The target is an HPt domain-containing protein from *Oceanococcus atlanticus*; the chain used here may be one domain of it. The binder is a nanobody of 118 residues. Both chains are numbered sequentially as shown.

Target sequence: MAQFGEALPNKLAEIRKLHCAQANPADEALQAYYTAVHRLAGSAGSYGFRPVSEAARVLDRYLSDVIAGEKTYTPAQAEALLQDLAQSIDTRNTSPEG

Starting nanobody: EVQLQASGGGLVQPGGSLRLSCAASGITLSNVVMSWYRQAPGKQREVVATINRFGNAYYQDSVEGRFTISRDMAKNTVYLQMNSLKPEDTAVYFCNAEDARGKVGDYWGQGTQVTVSS

A model of the two together, with the target as the first chain:
């Protein structure tokens, strides 16, 4: 729990490196991005970081739809969902009690 | 059940303004990521603006500075204020809710037509 939670900022940083700033990312880059996000969604859920898992699953679904050809990749939309994830991680650290 | 009802479209001159509304029921806005999408004839549906669960707004480059997404939590309604409208903004606009809690997927409202005449 605590060790996983402490690793979340680093996991986010790795995902940020995979974020595609181009409108037409290479298939391999998009797959790497998806894979990292998918893995975080699962692990955060397993370790009880539900808001983090939920935010990651939204980005996961978006990237999956893009890979399947059901949605067009828009860097701004991916960034919006990534920032939702980032804020979920920050909220875990700063205001766990309301 | 989740329902999204988009309204507020219409015909407007270039440079004009419109405000779209998306009334939600069956969900609470603080639990979902809300987006406005648009689809022009012969084109794929594209995201225009997104407001996350914390109230932060994000925009496609082509509309940033002109469009504002906001929400009214008391009315469970999301808005898209569209200023400085251009002919290329002509499209059917849809609201979308993304809910990843449990197995619930995304939800779409009915479209509302926005036409900017040139």
């Amino acid at each position: 729990m605590a060790q996983f939670g402490e690793a979340l900022p680093n996991k986010l940083a790795e995902i940020r490196k995979l974020h595609c700033a181009q409108a037409n990312p290479a298939d391999e880059a998009l797959q790497a991005y998806y894979t990292a996000v998918h893995r975080l969604a699962g692990s955060a859920g397993s370790y009880g970081f539900r808001p983090v898992s939920e935010a990651a699953r939204v980005l996961d679904r978006y990237l999956s739809d893009v890979i399947a050809g059901e949605k067009t990749y828009t860097p701004a939309q991916a960034e919006a969902l990534l920032q939702d994830l980032a804020q979920s991680i920050d909220t875990r650290n700063t205001s766990p009690e309301g | 059940e989740v329902q999204l009802q988009a309204s507020g479209g219409g015909l407007v001159q270039p440079g004009g303004s419109l405000r779209l509304s998306c009334a939600a029921s069956g969900i609470t806005l603080s639990n979902v990521v809300m987006s406005w999408y648009r689809q022009a004839p012969g084109k794929q549906r594209e995201v225009v603006a997104t407001i996350n669960r914390f109230g932060n707004a994000y925009y496609q480059d082509s509309v940033e500075g002109r469009f504002t997404i906001s929400r009214d939590m008391a009315k469970n309604t999301v808005y898209l204020q569209m200023n400085s409208l251009k002919p290329e903004d002509t499209a059917v606009y849809f609201c979308n809710a993304e809910d990843a809690r449990g197995k619930v997927g995304d939800y779409w409202g009915q479209g509302t037509q926005v036409t900017v005449s040139s």

Every structure here is computed, and so is every change in binding, which is read from how favorable a model finds each mutant's interface; nothing is measured.

The starting design is the first reference. It lies mostly against helical surface of the target, with two loops of its own doing most of the work. CDR2 covers the stretch from the target's Q77 to S88. There T50 hydrogen-bonds to Q77, N52 and R53 meet D84, F54 and N56 reach Q87, and Y58 lies on A80 and Q83. CDR3 covers the target's R57, V58 and R61 and the nearby K71: E98 and D106 bring negative charge to the positive R61 and K71, while A100 and R101 touch E54. From CDR1, V33 packs against L81. Two framework residues, Q44 and V47, add contacts at the target's T72, T74 and Q77.

## Mutant 1: R53→K

The R53→K mutant's affinity for the target is predicted to be much lower than that of the reference, which stays as it is. In the reference, R53 in CDR2 forms a salt bridge with the target's D84 and a hydrogen bond to S88. Lysine keeps the positive charge, but the model no longer settles on a reliable placement, so its new contacts can't be read. A likely reason is that lysine has fewer hydrogen-bonding groups than arginine and serves two partners less well.

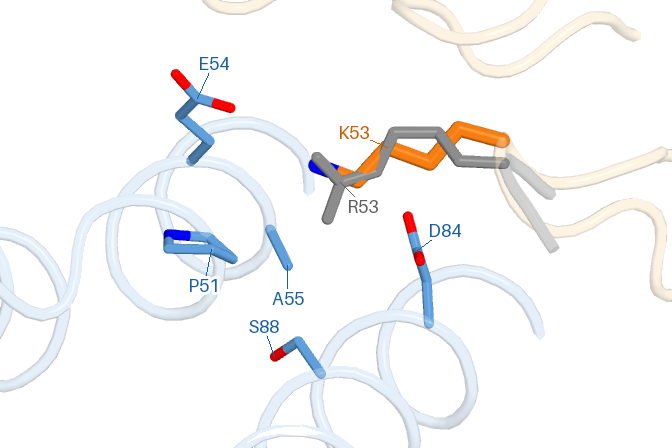
Close-up of the edit R53→K, old side chain gray, new one orange and target residues blue, with the target's P51, E54, A55, D84 and S88 drawn. Dashes in these pictures mark polar contacts in a single prediction; only those that persist from model to model count as bonds in the text.

## Mutant 2: V33→S

V33→S probably impairs binding, by the model's estimate, and the reference is kept. V33 sits in CDR1 and packs against the target's L81, one greasy side chain on another. Serine is smaller and polar, so it probably offers L81 much less. The mutant's pose is too uncertain to show what S33 does instead.

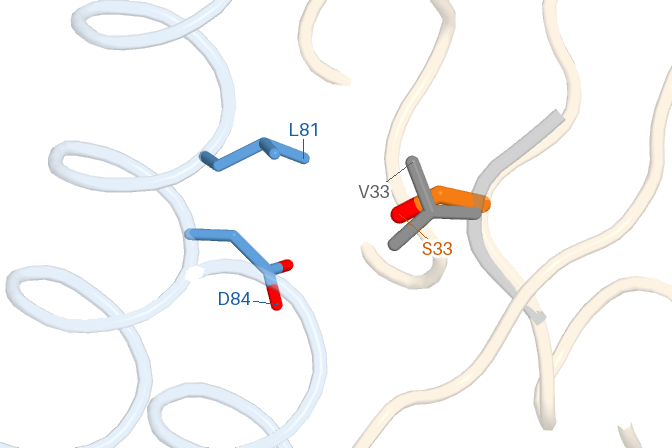
Close-up of the edit V33→S, laid onto the earlier design's pose, with the target's L81 and D84 drawn.

## Mutant 3: Y58→L

The Y58→L mutant is scored against the reference, and its predicted binding is judged far worse. The reference doesn't change. Y58, at the end of CDR2, lies on the target's A80 and Q83. Leucine is also greasy, but it lacks the aromatic ring and the hydroxyl, and that broader, partly polar surface may be what this spot is missing. Again no dependable pose emerges, so the contacts of L58 remain unknown.

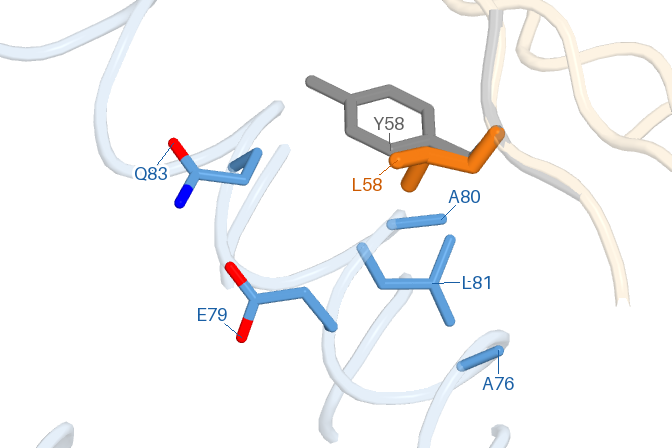
Close-up of the edit Y58→L, laid onto the earlier design's pose, with the target's A76, E79, A80, L81 and Q83 drawn.

## Mutant 4: Y59→F

With Y59→F in place, binding to the target is expected to stay about level with the reference, which is retained. Y59 is next door to Y58 but makes only marginal contact with the target's A76, and F59 does the same. The edit removes just a hydroxyl, which has no target partner here, so little is probably lost. The binder's F54 also gains a contact with the target's D84 in this model, without a visible effect on the prediction.

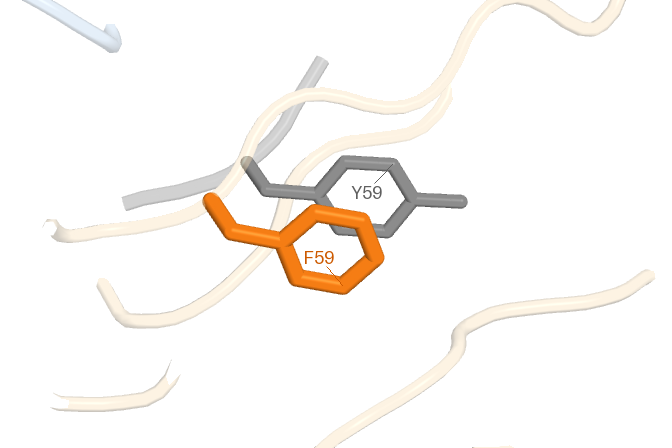
Close-up of the edit Y59→F, with no target residue close enough to be drawn.

## Mutant 5: K103→D

The K103→D mutant's affinity is predicted to be close to that of the reference, and the edit isn't carried forward. K103 in CDR3 grazes the target's R57, a pairing of two positive side chains. D103 reverses the charge and forms a salt bridge with R57. That looks like a gain, yet the prediction hardly moves. One possible reason is that charged groups give up water to pair, which can cancel much of the benefit at an exposed site.

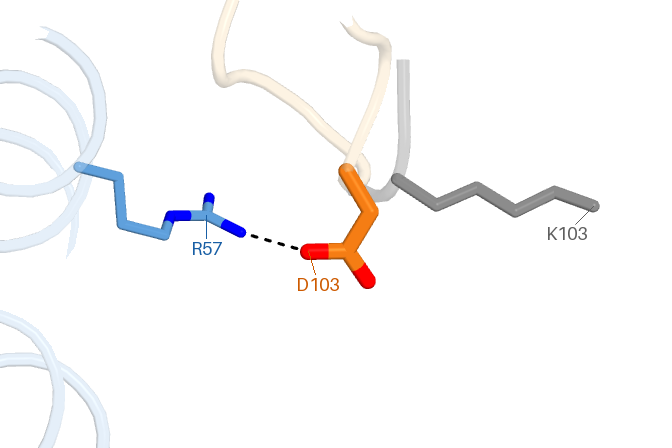
Close-up of the edit K103→D, with the target's R57 drawn.

## Mutant 6: T50→V/N52→Q/D99→Y/R101→H

T50→V/N52→Q/D99→Y/R101→H probably impairs binding severely, according to the model, so the reference stands. Two edits fall in CDR2, where T50 hydrogen-bonds to the target's Q77 and packs on A80, and N52 packs on D84 and hydrogen-bonds to Q87. The other two fall in CDR3, where R101 packs on E54 and D99 has no steady partner. None of the new side chains has a trustworthy position. Valine's side chain can't replace threonine's hydrogen bond, which may contribute, but the four edits arrive together and the blame can't be divided.

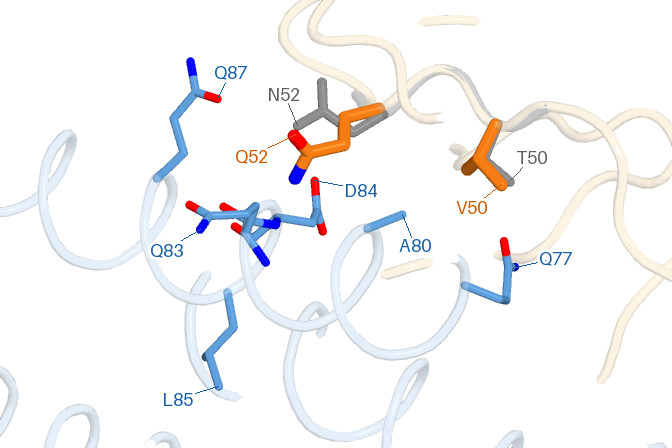
Close-up of the edits T50→V and N52→Q, laid onto the earlier design's pose, with the target's Q77, A80, Q83, D84, L85 and Q87 drawn.

## Mutant 7: D99→W

The D99→W mutant is scored against the reference, and its predicted binding is judged about equivalent. The reference is unchanged. D99 in CDR3 has no steady contact with the target, and the much larger W99 only grazes V58. A big aromatic side chain probably helps only where it can bury itself against something, and here it finds little to cover.

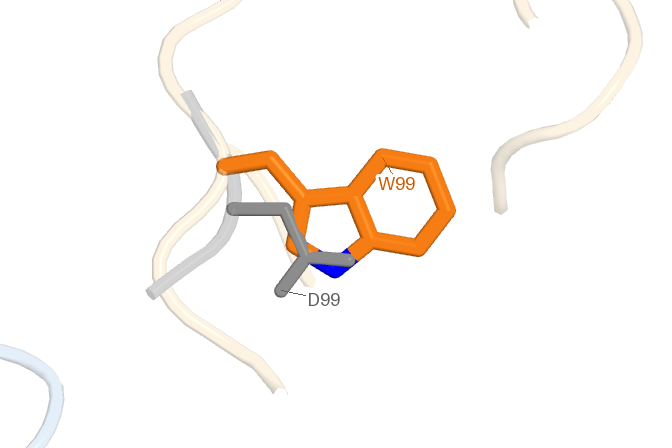
Close-up of the edit D99→W, with no target residue close enough to be drawn.

## Mutant 8: N52→Q/Y58→N/E98→Q/K103→R

With N52→Q/Y58→N/E98→Q/K103→R in place, binding is expected to fall far below the reference, which remains. The edits touch both main loops. N52 serves the target's D84 and Q87, Y58 covers A80 and Q83, and E98 packs on V58 while making salt bridges with R61 and K71; K103 only brushes R57. The model gives no reliable pose for the replacements. Q98 is neutral and can't form those salt bridges, and N58 gives up the aromatic ring, so either could plausibly hurt. The mutant doesn't separate them.

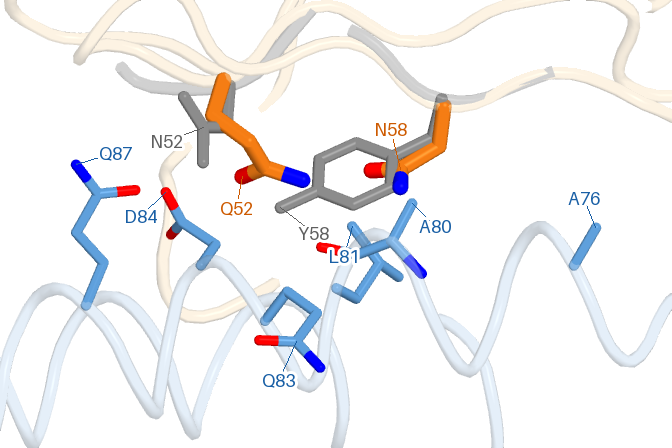
Close-up of the edits N52→Q and Y58→N, laid onto the earlier design's pose, with the target's A76, A80, L81, Q83, D84 and Q87 drawn.

## Mutant 9: D106→E

The D106→E mutant's affinity is predicted to be higher than that of the reference, so it becomes the new reference. D106 in CDR3 forms a salt bridge with the target's K71. E106 keeps that bridge and also packs on R61. Glutamate carries the same charge on a longer side chain, and the extra reach probably accounts for the added contact. It also comes near the target's D65, a like charge, but the prediction improves all the same.

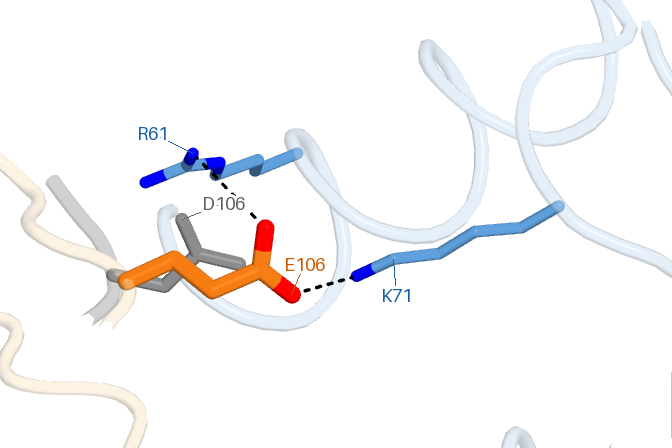
Close-up of the edit D106→E, with the target's R61 and K71 drawn.

## Mutant 10: R53→S

R53→S probably impairs binding badly, by prediction, and the reference with E106 is kept. R53 holds the target's D84 through a salt bridge, packing and a backbone hydrogen bond, and also hydrogen-bonds to S88. S53 retains only a hydrogen bond to D84. Serine is short and uncharged, so the loss of charge and reach is a reasonable explanation. The surroundings change too: N52 now hydrogen-bonds to D84 instead of Q87, N56 loses its bond to Q87, and A100 leaves E54.

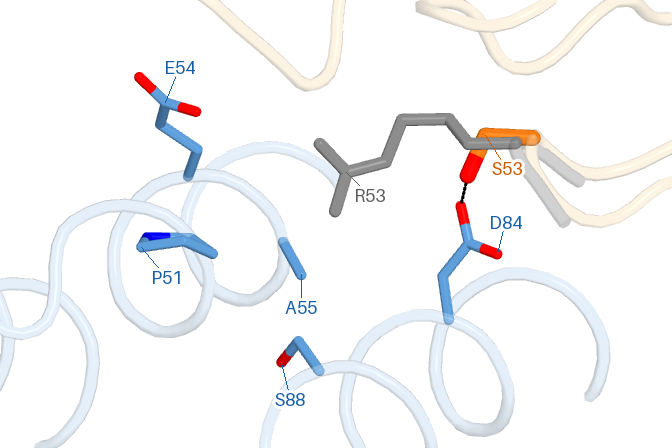
Close-up of the edit R53→S, with the target's P51, E54, A55, D84 and S88 drawn.

## Mutant 11: S35→K/N56→E/Y58→K/V104→I

The S35→K/N56→E/Y58→K/V104→I mutant is scored against the reference, and its predicted binding is judged far worse. The reference stays put. S35 in CDR1 hardly meets the target's Q77. N56 hydrogen-bonds to Q87, Y58 packs on E79, A80 and Q83, and V104 in CDR3 packs on R57 and R61 with a backbone hydrogen bond to R61. The new contacts can't be read with confidence. Losing the ring at 58 is a plausible contributor, since Y58→L alone is also predicted to be far worse, but the other edits may share the damage.

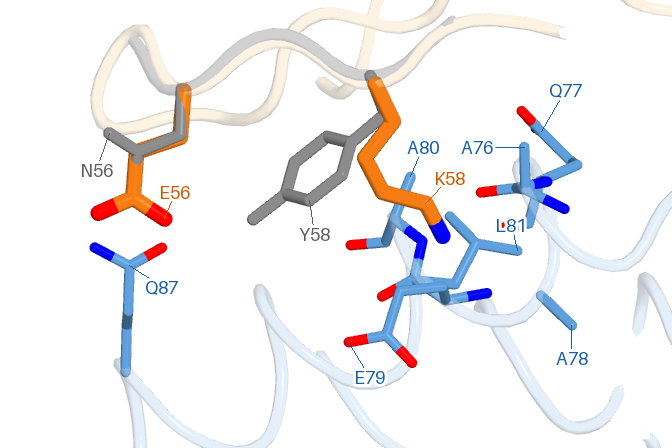
Close-up of the edits N56→E and Y58→K, laid onto the earlier design's pose, with the target's A76, Q77, A78, E79, A80, L81 and Q87 drawn.

## Mutant 12: E98→W

With E98→W in place, binding is expected to increase relative to the reference, and W98 is carried forward. E98 packs on the target's V58 and forms a salt bridge with K71. W98 gives up the bridge and packs on both V58 and R61. Tryptophan's broad aromatic face suits a greasy valine and can also lie against an arginine, which probably outweighs the lost charge pair.

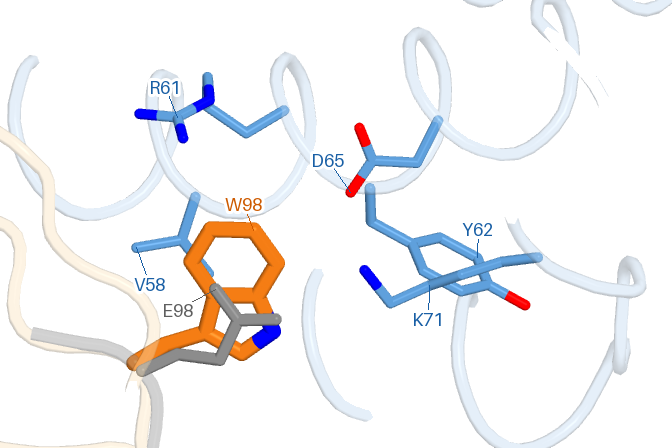
Close-up of the edit E98→W, with the target's V58, R61, Y62, D65 and K71 drawn.

## Mutant 13: N31→D/N52→T/F54→A/A100→V

The N31→D/N52→T/F54→A/A100→V mutant's affinity is predicted to be higher than that of the reference, and all four edits are carried forward. Position 31 has no steady target contact before or after. T52 trades N52's contacts with the target's D84 and Q87 for packing on A80, and A54 drops F54's packing on D84 and Q87. In CDR3, V100 packs on E54, A55 and V58, where A100 met only E54 and a backbone hydrogen bond to R57. G102 gains a backbone hydrogen bond to E54, V104 moves from R61 to V58, and N56 loses Q87. The larger, greasy V100 may help offset the CDR2 losses, but no single edit can be credited.

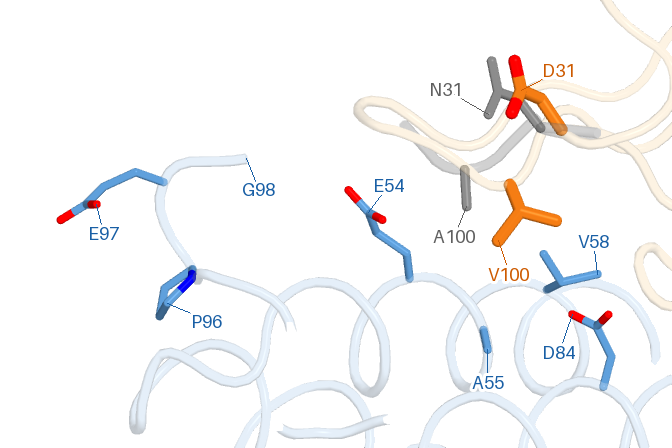
Close-up of the edits N31→D and A100→V, with the target's E54, A55, V58, D84, P96, E97 and G98 drawn.

## Mutant 14: R101→K

R101→K probably makes no real difference to binding, by the model's reckoning, and the reference is unchanged. Both R101 and K101 only brush the target's E54 from CDR3. The positive charge is kept and the contact is marginal either way, so a near-neutral result is unsurprising.

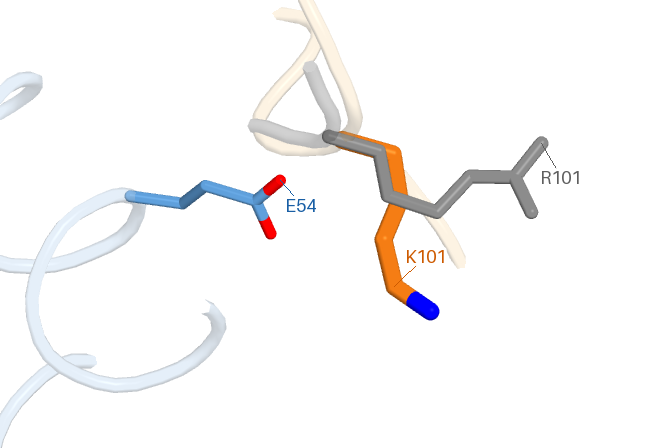
Close-up of the edit R101→K, with the target's E54 drawn.

## Mutant 15: Y58→T

The Y58→T mutant is scored against the reference, and its predicted binding is judged far worse. The reference holds. Y58 packs on the target's E79, A80 and Q83; T58 reaches only A76 and A80. Threonine keeps a hydroxyl but is much smaller and has no ring, so lost coverage is the likely reason.

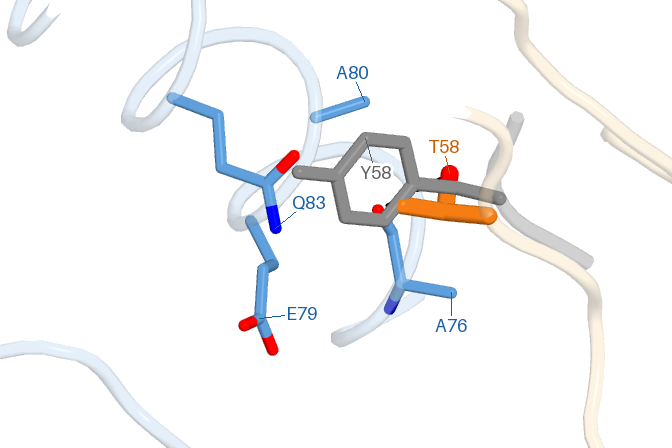
Close-up of the edit Y58→T, with the target's A76, E79, A80 and Q83 drawn.

## Mutant 16: R53→V/A54→F/Y58→S/V100→A

With R53→V/A54→F/Y58→S/V100→A in place, binding is expected to increase relative to the reference, and the mutant replaces it. The whole pose shifts. V53 loses R53's salt bridge but keeps a backbone hydrogen bond to the target's D84. F54 returns, packing on D84, Q87 and S88, with its own backbone hydrogen bond to D84. S58 touches only A76, and A100 only V58. T52 now packs on L81 and D84 and hydrogen-bonds to D84, while S35, Q44 and T50 each lose a contact. The regained aromatic contact at 54 may help pay for these losses, but the edits and the shift can't be separated.

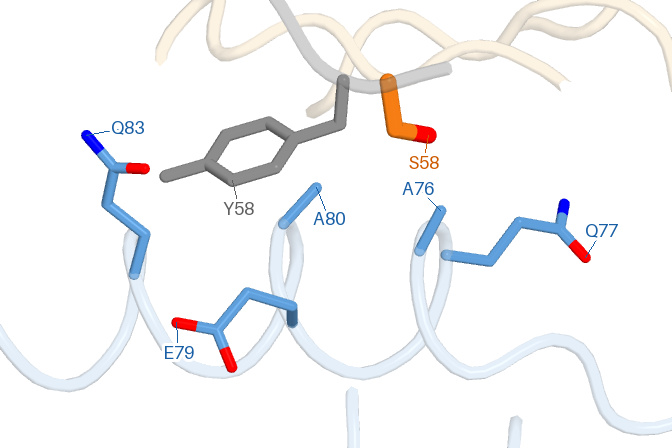
Close-up of the edit Y58→S, with the target's A76, Q77, E79, A80 and Q83 drawn.

## The final design

This last mutant is the overall best, and its predicted binding is far better than the starting design's. It differs from the start by N31→D, N52→T, R53→V, Y58→S, E98→W and D106→E; positions 54 and 100 are back to their original residues.

Final nanobody: EVQLQASGGGLVQPGGSLRLSCAASGITLSDVVMSWYRQAPGKQREVVATITVFGNASYQDSVEGRFTISRDMAKNTVYLQMNSLKPEDTAVYFCNAWDARGKVGEYWGQGTQVTVSS

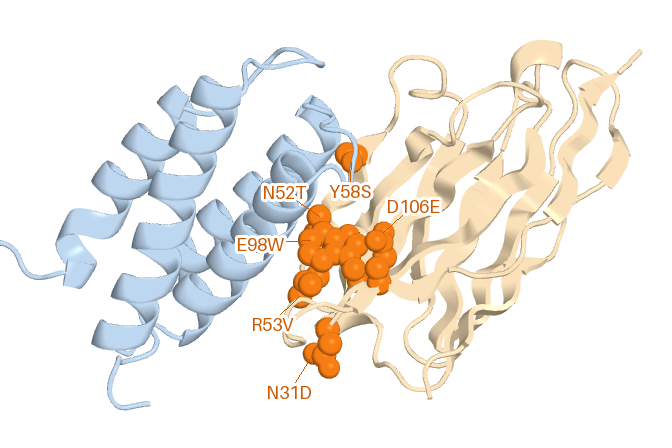
The whole final complex, target pale blue and binder pale orange, with the side chains that differ from the start shown as orange spheres.

## What this target wants from a binder

The predictions favor a CDR3 that combines a broad aromatic side chain with a negative charge. W98 covers the target's V58, R61, Y62, K71 and L81, and E106 holds K71; both edits help when made alone, so these are the firmest lessons.

In CDR2, the model favors small polar T52 and aromatic F54 around the target's D84, with T50 and N56 hydrogen-bonding nearby. The support for T52 and F54 comes from grouped edits. Glutamine at 52 appears only in mutants predicted to be far worse, also alongside other changes.

Positions 53 and 58 depend on their setting. In the original pose, the predictions favor keeping R53 and Y58, since every lone replacement tried is far worse. V53 and S58 appear in the best design only together, with F54 restored and the pose shifted, so neither is a safe edit by itself. At 33, a greasy side chain is favored over serine. The lone edits at 59, 99, 101 and 103 change little, even when one adds a salt bridge, so effort is better spent on the positions that cover the target's helices.